# Substitutions in a minibinder against a Plectus sambesii CARD protein

The target was a CARD domain-containing protein from Plectus sambesii.

Target sequence: MDELKQKAIKRHYANLVDCMNSLRVMDRLGHLLSLEEMDLIRKLQFTHQERTRELIAILLRKNEELRPFDCFIEALEDTDENHKTIAEAILKTYVCHLLVSSKCCKTFLTTAENMTMVLLSLRGAQERRFQMLEKLNTICKSLNSH

Starting binder sequence: NKEKEKLRKMVKMMIEALKAILRIGVRLLGLDKKYFFKKLDNAKTIRQVLSVFIDIVREEGGSEQIIENIRKMKEQNKALDEAAQ

Folding the sequences together gives this model.
Amino acid sequence: MDELKQKAIKRHYANLVDCMNSLRVMDRLGHLLSLEEMDLIRKLQFTHQERTRELIAILLRKNEELRPFDCFIEALEDTDENHKTIAEAILKTYVCHLLVSSKCCKTFLTTAENMTMVLLSLRGAQERRFQMLEKLNTICKSLNSH
Amino acid sequence: NKEKEKLRKMVKMMIEALKAILRIGVRLLGLDKKYFFKKLDNAKTIRQVLSVFIDIVREEGGSEQIIENIRKMKEQNKALDEAAQ
């Protein structure tokens, strides 16, 4: 796995050991993990924390060509909302590492800033539509109640 | 030479940063992760990443002015992409 990706995961190591359901996450990694690696994680004598540490160690050793970071992020996101929050935190850390580590030219910083501004604007428009629909629903409920 | 390799590493990191921002954007907007993350995985240049960004903006019903501004960003990054090849 790439060094900056490894660093991002290690930044969240304690949270992963405490909060990740390693068996559920591993079940979404079958295309990346061998049967032997999965059987190792499934050993009944392992604690939750031991399984998580072993899974992370396996992932960190995977060849970058297999895209183990992207697979791991997707597995976390698809598990549940709590794991999705952990995935977002790891991604944020990785983006921060990339921005700090790059000798960023003005063109790149402008591009990244414009991109984030557009994404936030699109999200704001979604929120305004949802708020309007919530207000209309409240009105409909009020009218129906007499 | 060493100057060109330094530029290639910088552009590679820029590409990865822009992809990571767009993955966050796809999540934030509730878009189809499987579809858009595959498109991002296949993008190899800054301009190709920005083309995926155009697709995201279109999916969300963003204005043609926003799309045109992204096309200008693609043109502004053409020299970096070409220099890194």

All structures and binding effects were computed rather than measured, and these predictions may be mistaken.

1. The predicted outcome of R27G/L29H/L50R was a large loss of binding. In the starting binder, R27 had formed a salt bridge with target E77, L29 had lain against target L122, R123 and Q126, and L50 had touched target T111. The mutant could not be placed reliably on the target, and no single substitution could be blamed. The starting binder remained the template, meaning the best design so far.

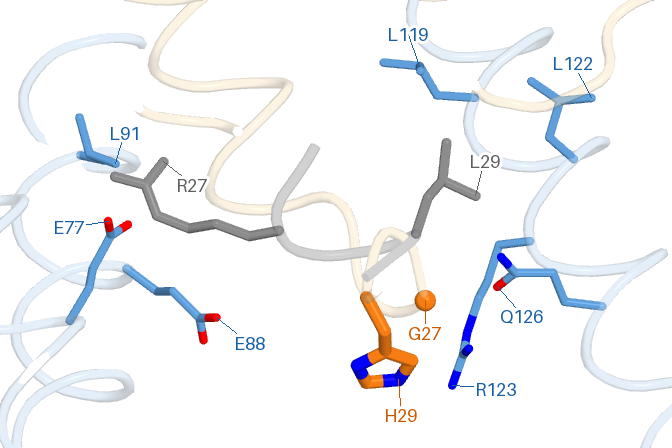
L29H and R27G, overlaid on the earlier pose near target E77, L91, L122, R123 and Q126, with old side chains gray, new ones orange and target residues blue. In every panel, a dashed line is a polar contact in that particular model; the text follows the consensus of the predictions, so the two can differ.

2. With L18F/I24V/L80Y, predicted binding improved. F18 in helix 1 kept the leucine's contacts with target F108, T111, A112 and M115, while V24 added target V95 to its contact with L91. In helix 4, Y80 reached target C105 as well as T107. Broader packing may have helped, although the substitutions were not separated here. This mutant became the template.

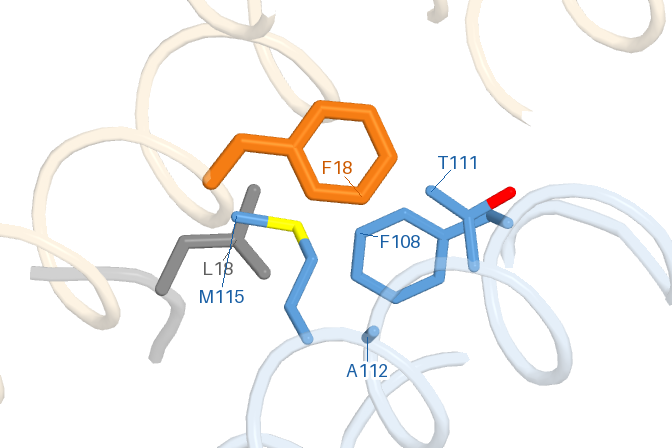
L18F with target F108, T111, A112 and M115.

3. Bearing A20G, the binder was predicted to bind with about unchanged strength. Alanine and glycine both only grazed target L98, so the methyl group apparently contributed little. The template was kept.

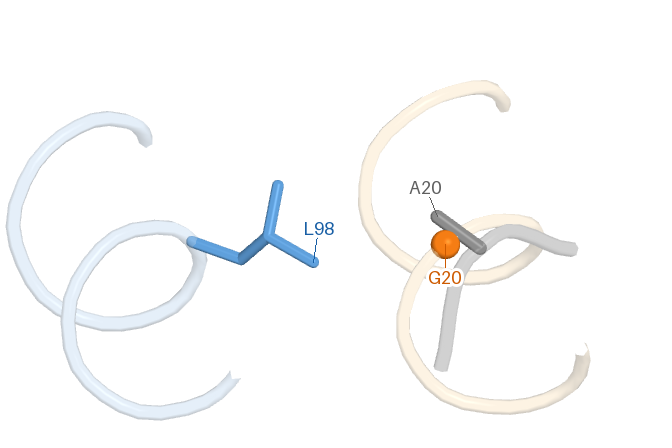
A20G with target L98.

4. The outcome of I15T was no real change in predicted binding. Neither side chain at this helix 1 position made lasting contact with the target, which probably explained why a polar group was tolerated. The substitution was not carried forward.

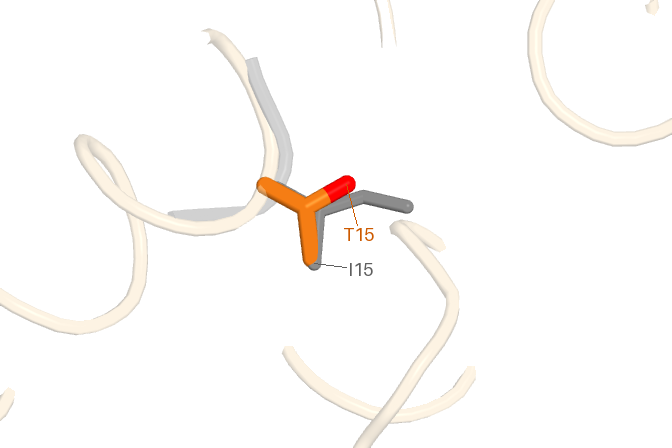
I15T, with no target residue close enough to be drawn.

5. When V24I restored the original isoleucine, predicted binding held. I24 touched target L91 but no longer V95, while binder I21 regained target T116. Either branched hydrophobic residue seemed adequate, so valine was unlikely to account for the gain in mutant 2. The template retained V24.

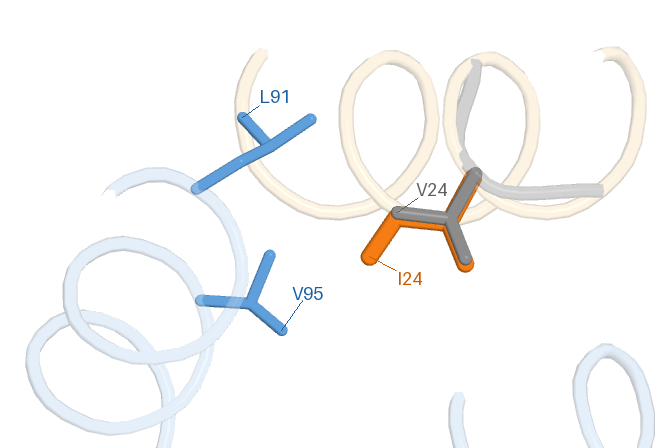
V24I with target L91 and V95, the old binder overlaid on the new pose.

6. Bearing A17Q/L29N/Y80V, the binder was predicted to bind far less strongly. Q17 gave up the alanine's contact with target F108 and only brushed L98, S101 and S102. N29 hydrogen-bonded to the target backbone at L119 and R123 but lost L122 and Q126. V80 exchanged target C105 and T107 for F108. The new hydrogen bonds may not have repaid the lost packing, though the cause was not isolated. The template stood.

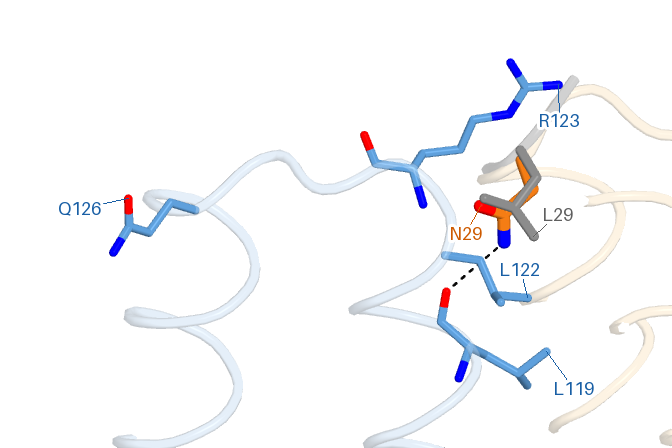
L29N with target L119, L122, R123 and Q126.

7. S51D produced no real change in computed binding. Neither serine nor aspartate at this helix 3 position engaged the target steadily, so the added charge presumably had little to act on. S51 was retained.

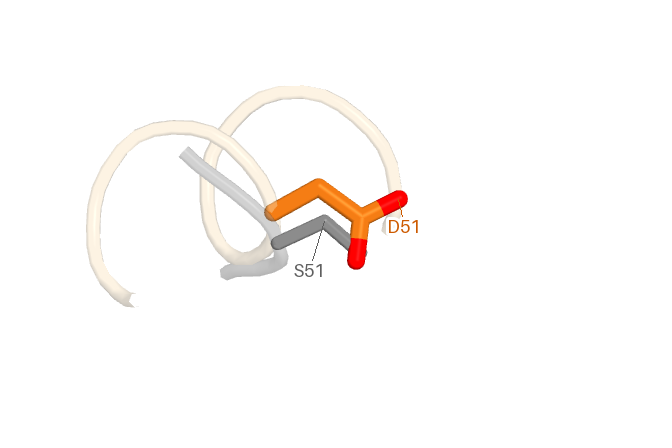
S51D, with no target residue close enough to be drawn.

8. With Y80I, predicted binding worsened. Isoleucine kept the contact with target T107 but lost C105, and binder V24 and L28 lost target V95 and E88, respectively. This single substitution suggested that the long aromatic side chain covered a surface that a shorter aliphatic one could not. The template kept Y80.

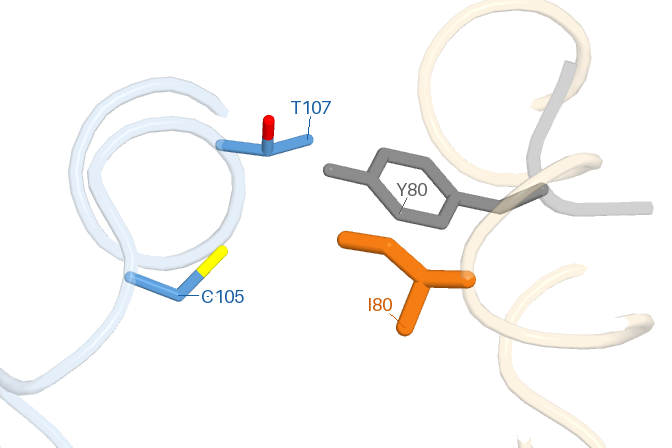
Y80I with target C105 and T107.

9. Bearing F18L/V24I/S51E, the binder had about the same predicted strength. L18 still met target F108, A112 and M115 but lost T111, I24 lost target V95, and E51 found no steady partner. Of the substitutions in mutant 2, only L80Y remained, which pointed to the tyrosine as the main source of that gain. The template was unchanged.

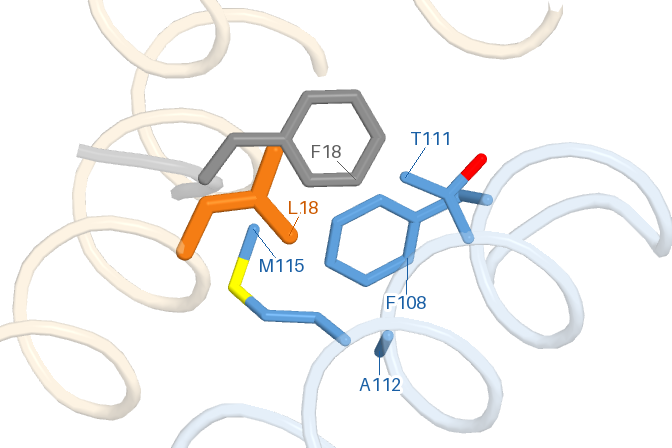
F18L with target F108, T111, A112 and M115.

10. The computed outcome of R27I was no real change in binding. The arginine had formed salt bridges with target E74 and E77 and rested against I73 and L91, whereas isoleucine touched only E77. Binder K33 gained a salt bridge with target D78, which may have compensated, and exposed ion pairs often contribute little in any case. R27 stayed in the template.

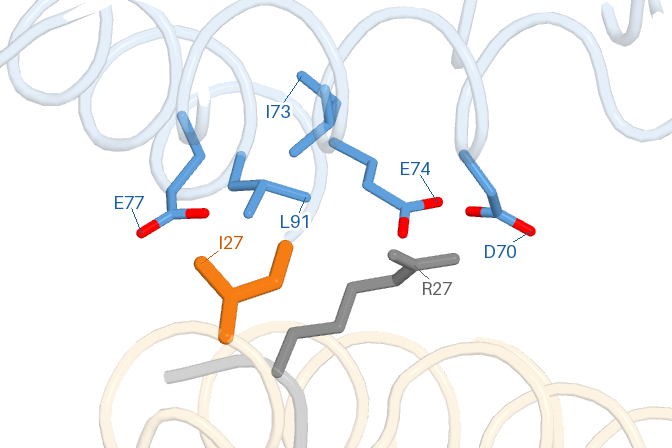
R27I with target D70, I73, E74, E77 and L91.

11. With M14I, modelled binding worsened. The methionine in helix 1 had spanned target C104 and F108, but isoleucine reached only F108, and binder M10 also lost C104. A long, flexible side chain probably suited this loop edge better than one branched close to the backbone. M14 was kept.

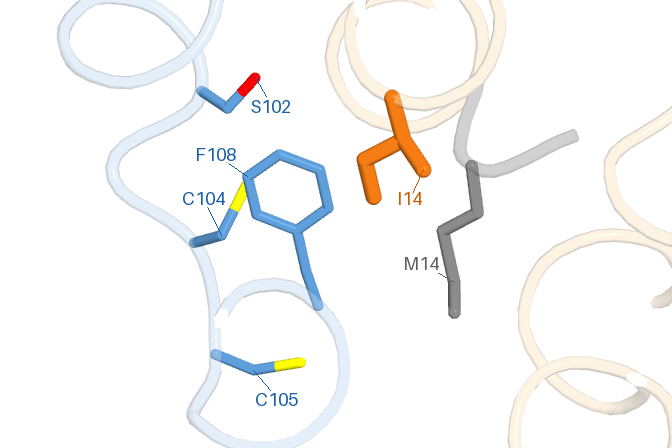
M14I with target S102, C104, C105 and F108.

12. Bearing L29E, the binder was expected to bind about as strongly as before. The leucine's packing on target L122, R123 and Q126 and its backbone hydrogen bond to Q126 gave way to glancing contacts. Attraction to target R123 and R129 might have offset this, but no salt bridge with either appeared, so the contacts left the result unexplained. The template kept L29.

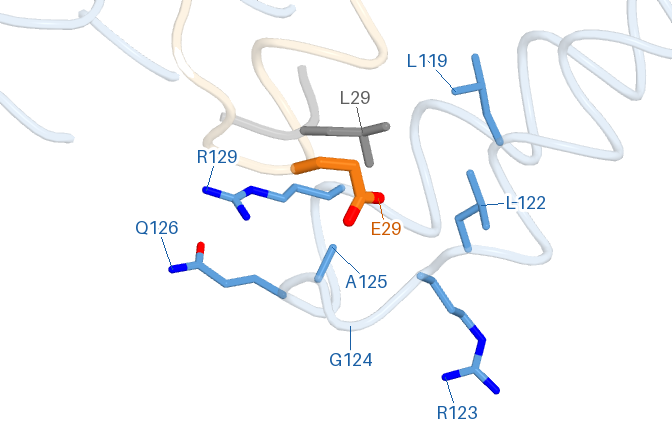
L29E with target L119, L122, R123, Q126 and R129.

13. The outcome of L22M was no real shift in predicted binding. Both residues lay against target M115 from helix 1, as might be expected of hydrophobic side chains of similar size. The substitution was not adopted.

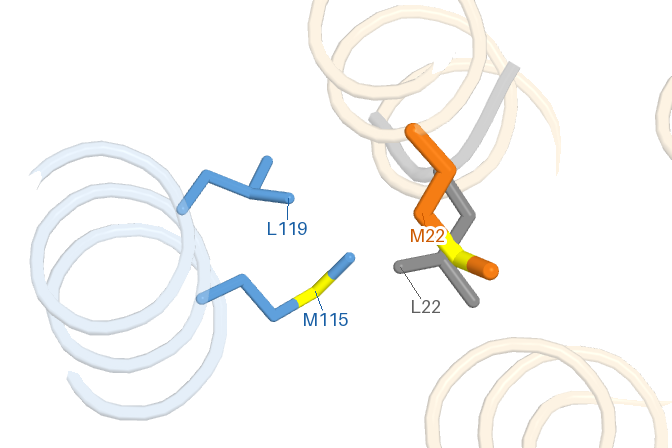
L22M with target M115 and L119.

14. With F18V/A20S/G25R, predicted binding worsened greatly, and no dependable bound structure emerged. In the template, F18 had covered target F108, T111, A112 and M115, while A20 and G25 had skimmed target L98 and L119, respectively. Valine may have underfilled the hydrophobic patch, or arginine may have crowded the space left by glycine, but neither was tested alone. The template stood.

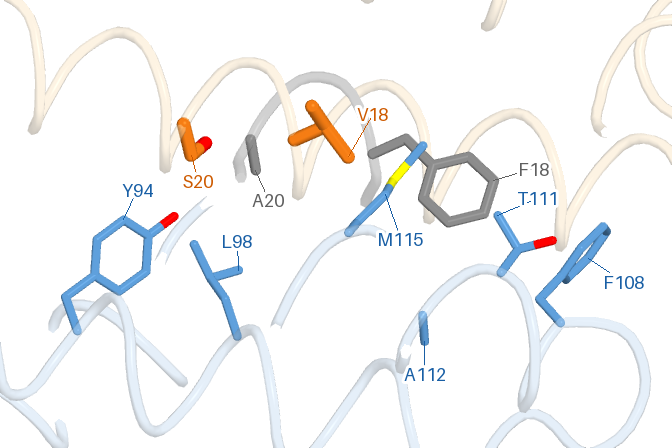
F18V and A20S with target Y94, L98, F108, T111, A112 and M115.

15. Bearing A17L/I21V/L29Y, the binder was predicted to bind less strongly. L17 traded target F108 for L98, L99 and A112, and V21 kept target M115 but lost A112. Y29 hydrogen-bonded to the target backbone at L119 and R123 and reached F130, but lost Q126. Binder M10 and M14 both lost target C104. Helix 1 may have settled less favorably despite the new contacts, though no one substitution could be held responsible. None was retained.

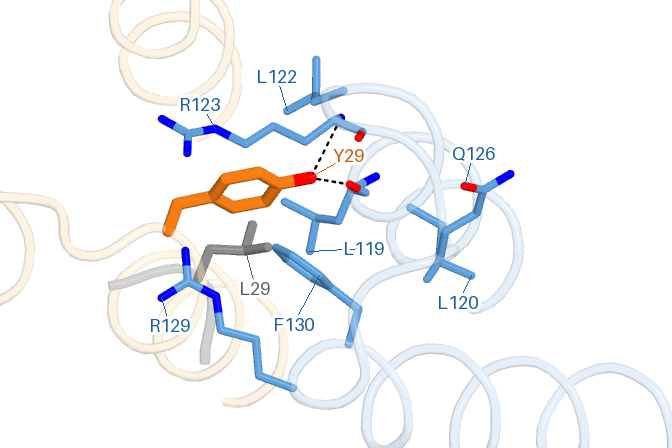
L29Y with target L119, L122, R123, Q126 and F130.

16. The outcome of E60A was a gain in predicted binding. The glutamate in helix 3 had touched target L122, hydrogen-bonded to Q126 and formed a salt bridge with R129. Alanine only grazed target L122, against which binder V57 now packed. The lost polar contacts may have been worth less than the cost of stripping water from a carboxylate beside a leucine. This mutant became the template.

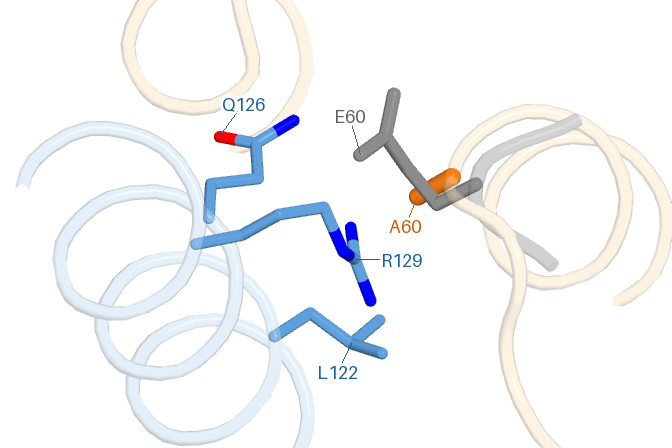
E60A with target L122, Q126 and R129.

17. With A17R, predicted binding improved greatly. The arginine kept the alanine's contact with target F108, lay along L98, and hydrogen-bonded to S101 and the backbone of L98. Binder L28 also gained target L91. Arginine apparently suited this helix end because its long stem could cover hydrophobic surface while its tip reached polar partners. Glutamine and leucine had not made these hydrogen bonds, although both were tried only in combinations. The substitution was carried forward.

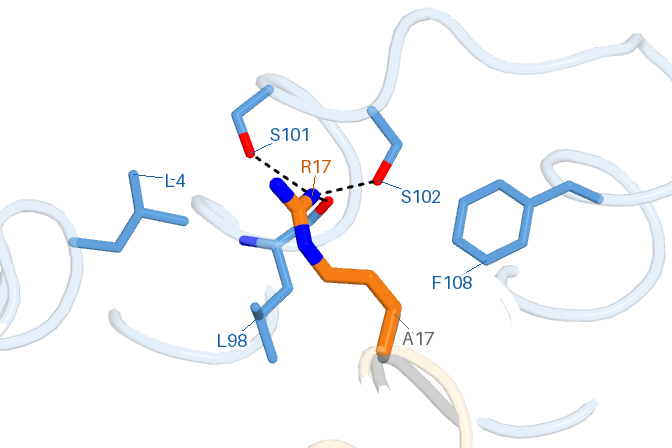
A17R with target L98, S101, S102 and F108.

The best design overall carried A17R/L18F/I24V/E60A/L80Y. It was predicted to bind far more strongly than the starting binder, with a confidently modelled interface.

Final binder sequence: NKEKEKLRKMVKMMIERFKAILRVGVRLLGLDKKYFFKKLDNAKTIRQVLSVFIDIVREAGGSEQIIENIRKMKEQNKAYDEAAQ

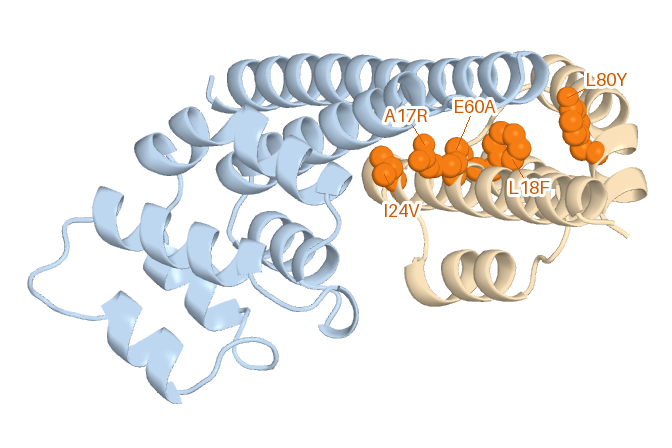
The final complex, with the target pale blue, the binder pale orange and the side chains that differ from the start shown as orange spheres.

The predictions favored a binder that covered the target's hydrophobic surface from L91 to L122. Binder F18, I21, L22 and F53 met the stretch from target F108 to L119, with V24 and L28 against target L91, and M73 and N77 at target T111. Leucine or phenylalanine served at binder position 18, valine or isoleucine at 24, and leucine or methionine at 22.

The clearest predicted preferences lay around this core: arginine at binder position 17 for target L98 and S101, methionine at 14 and tyrosine at 80 for the region of target C104 to F108, and alanine over glutamate at 60 beside target L122. Binder positions 15, 20, 27, 29 and 51 each tolerated a single substitution. The predictions argued against isoleucine at 14 or 80 and, less certainly, against valine at 18 combined with arginine at 25. They also cautioned against valuing a salt bridge or hydrogen bond merely because it was present.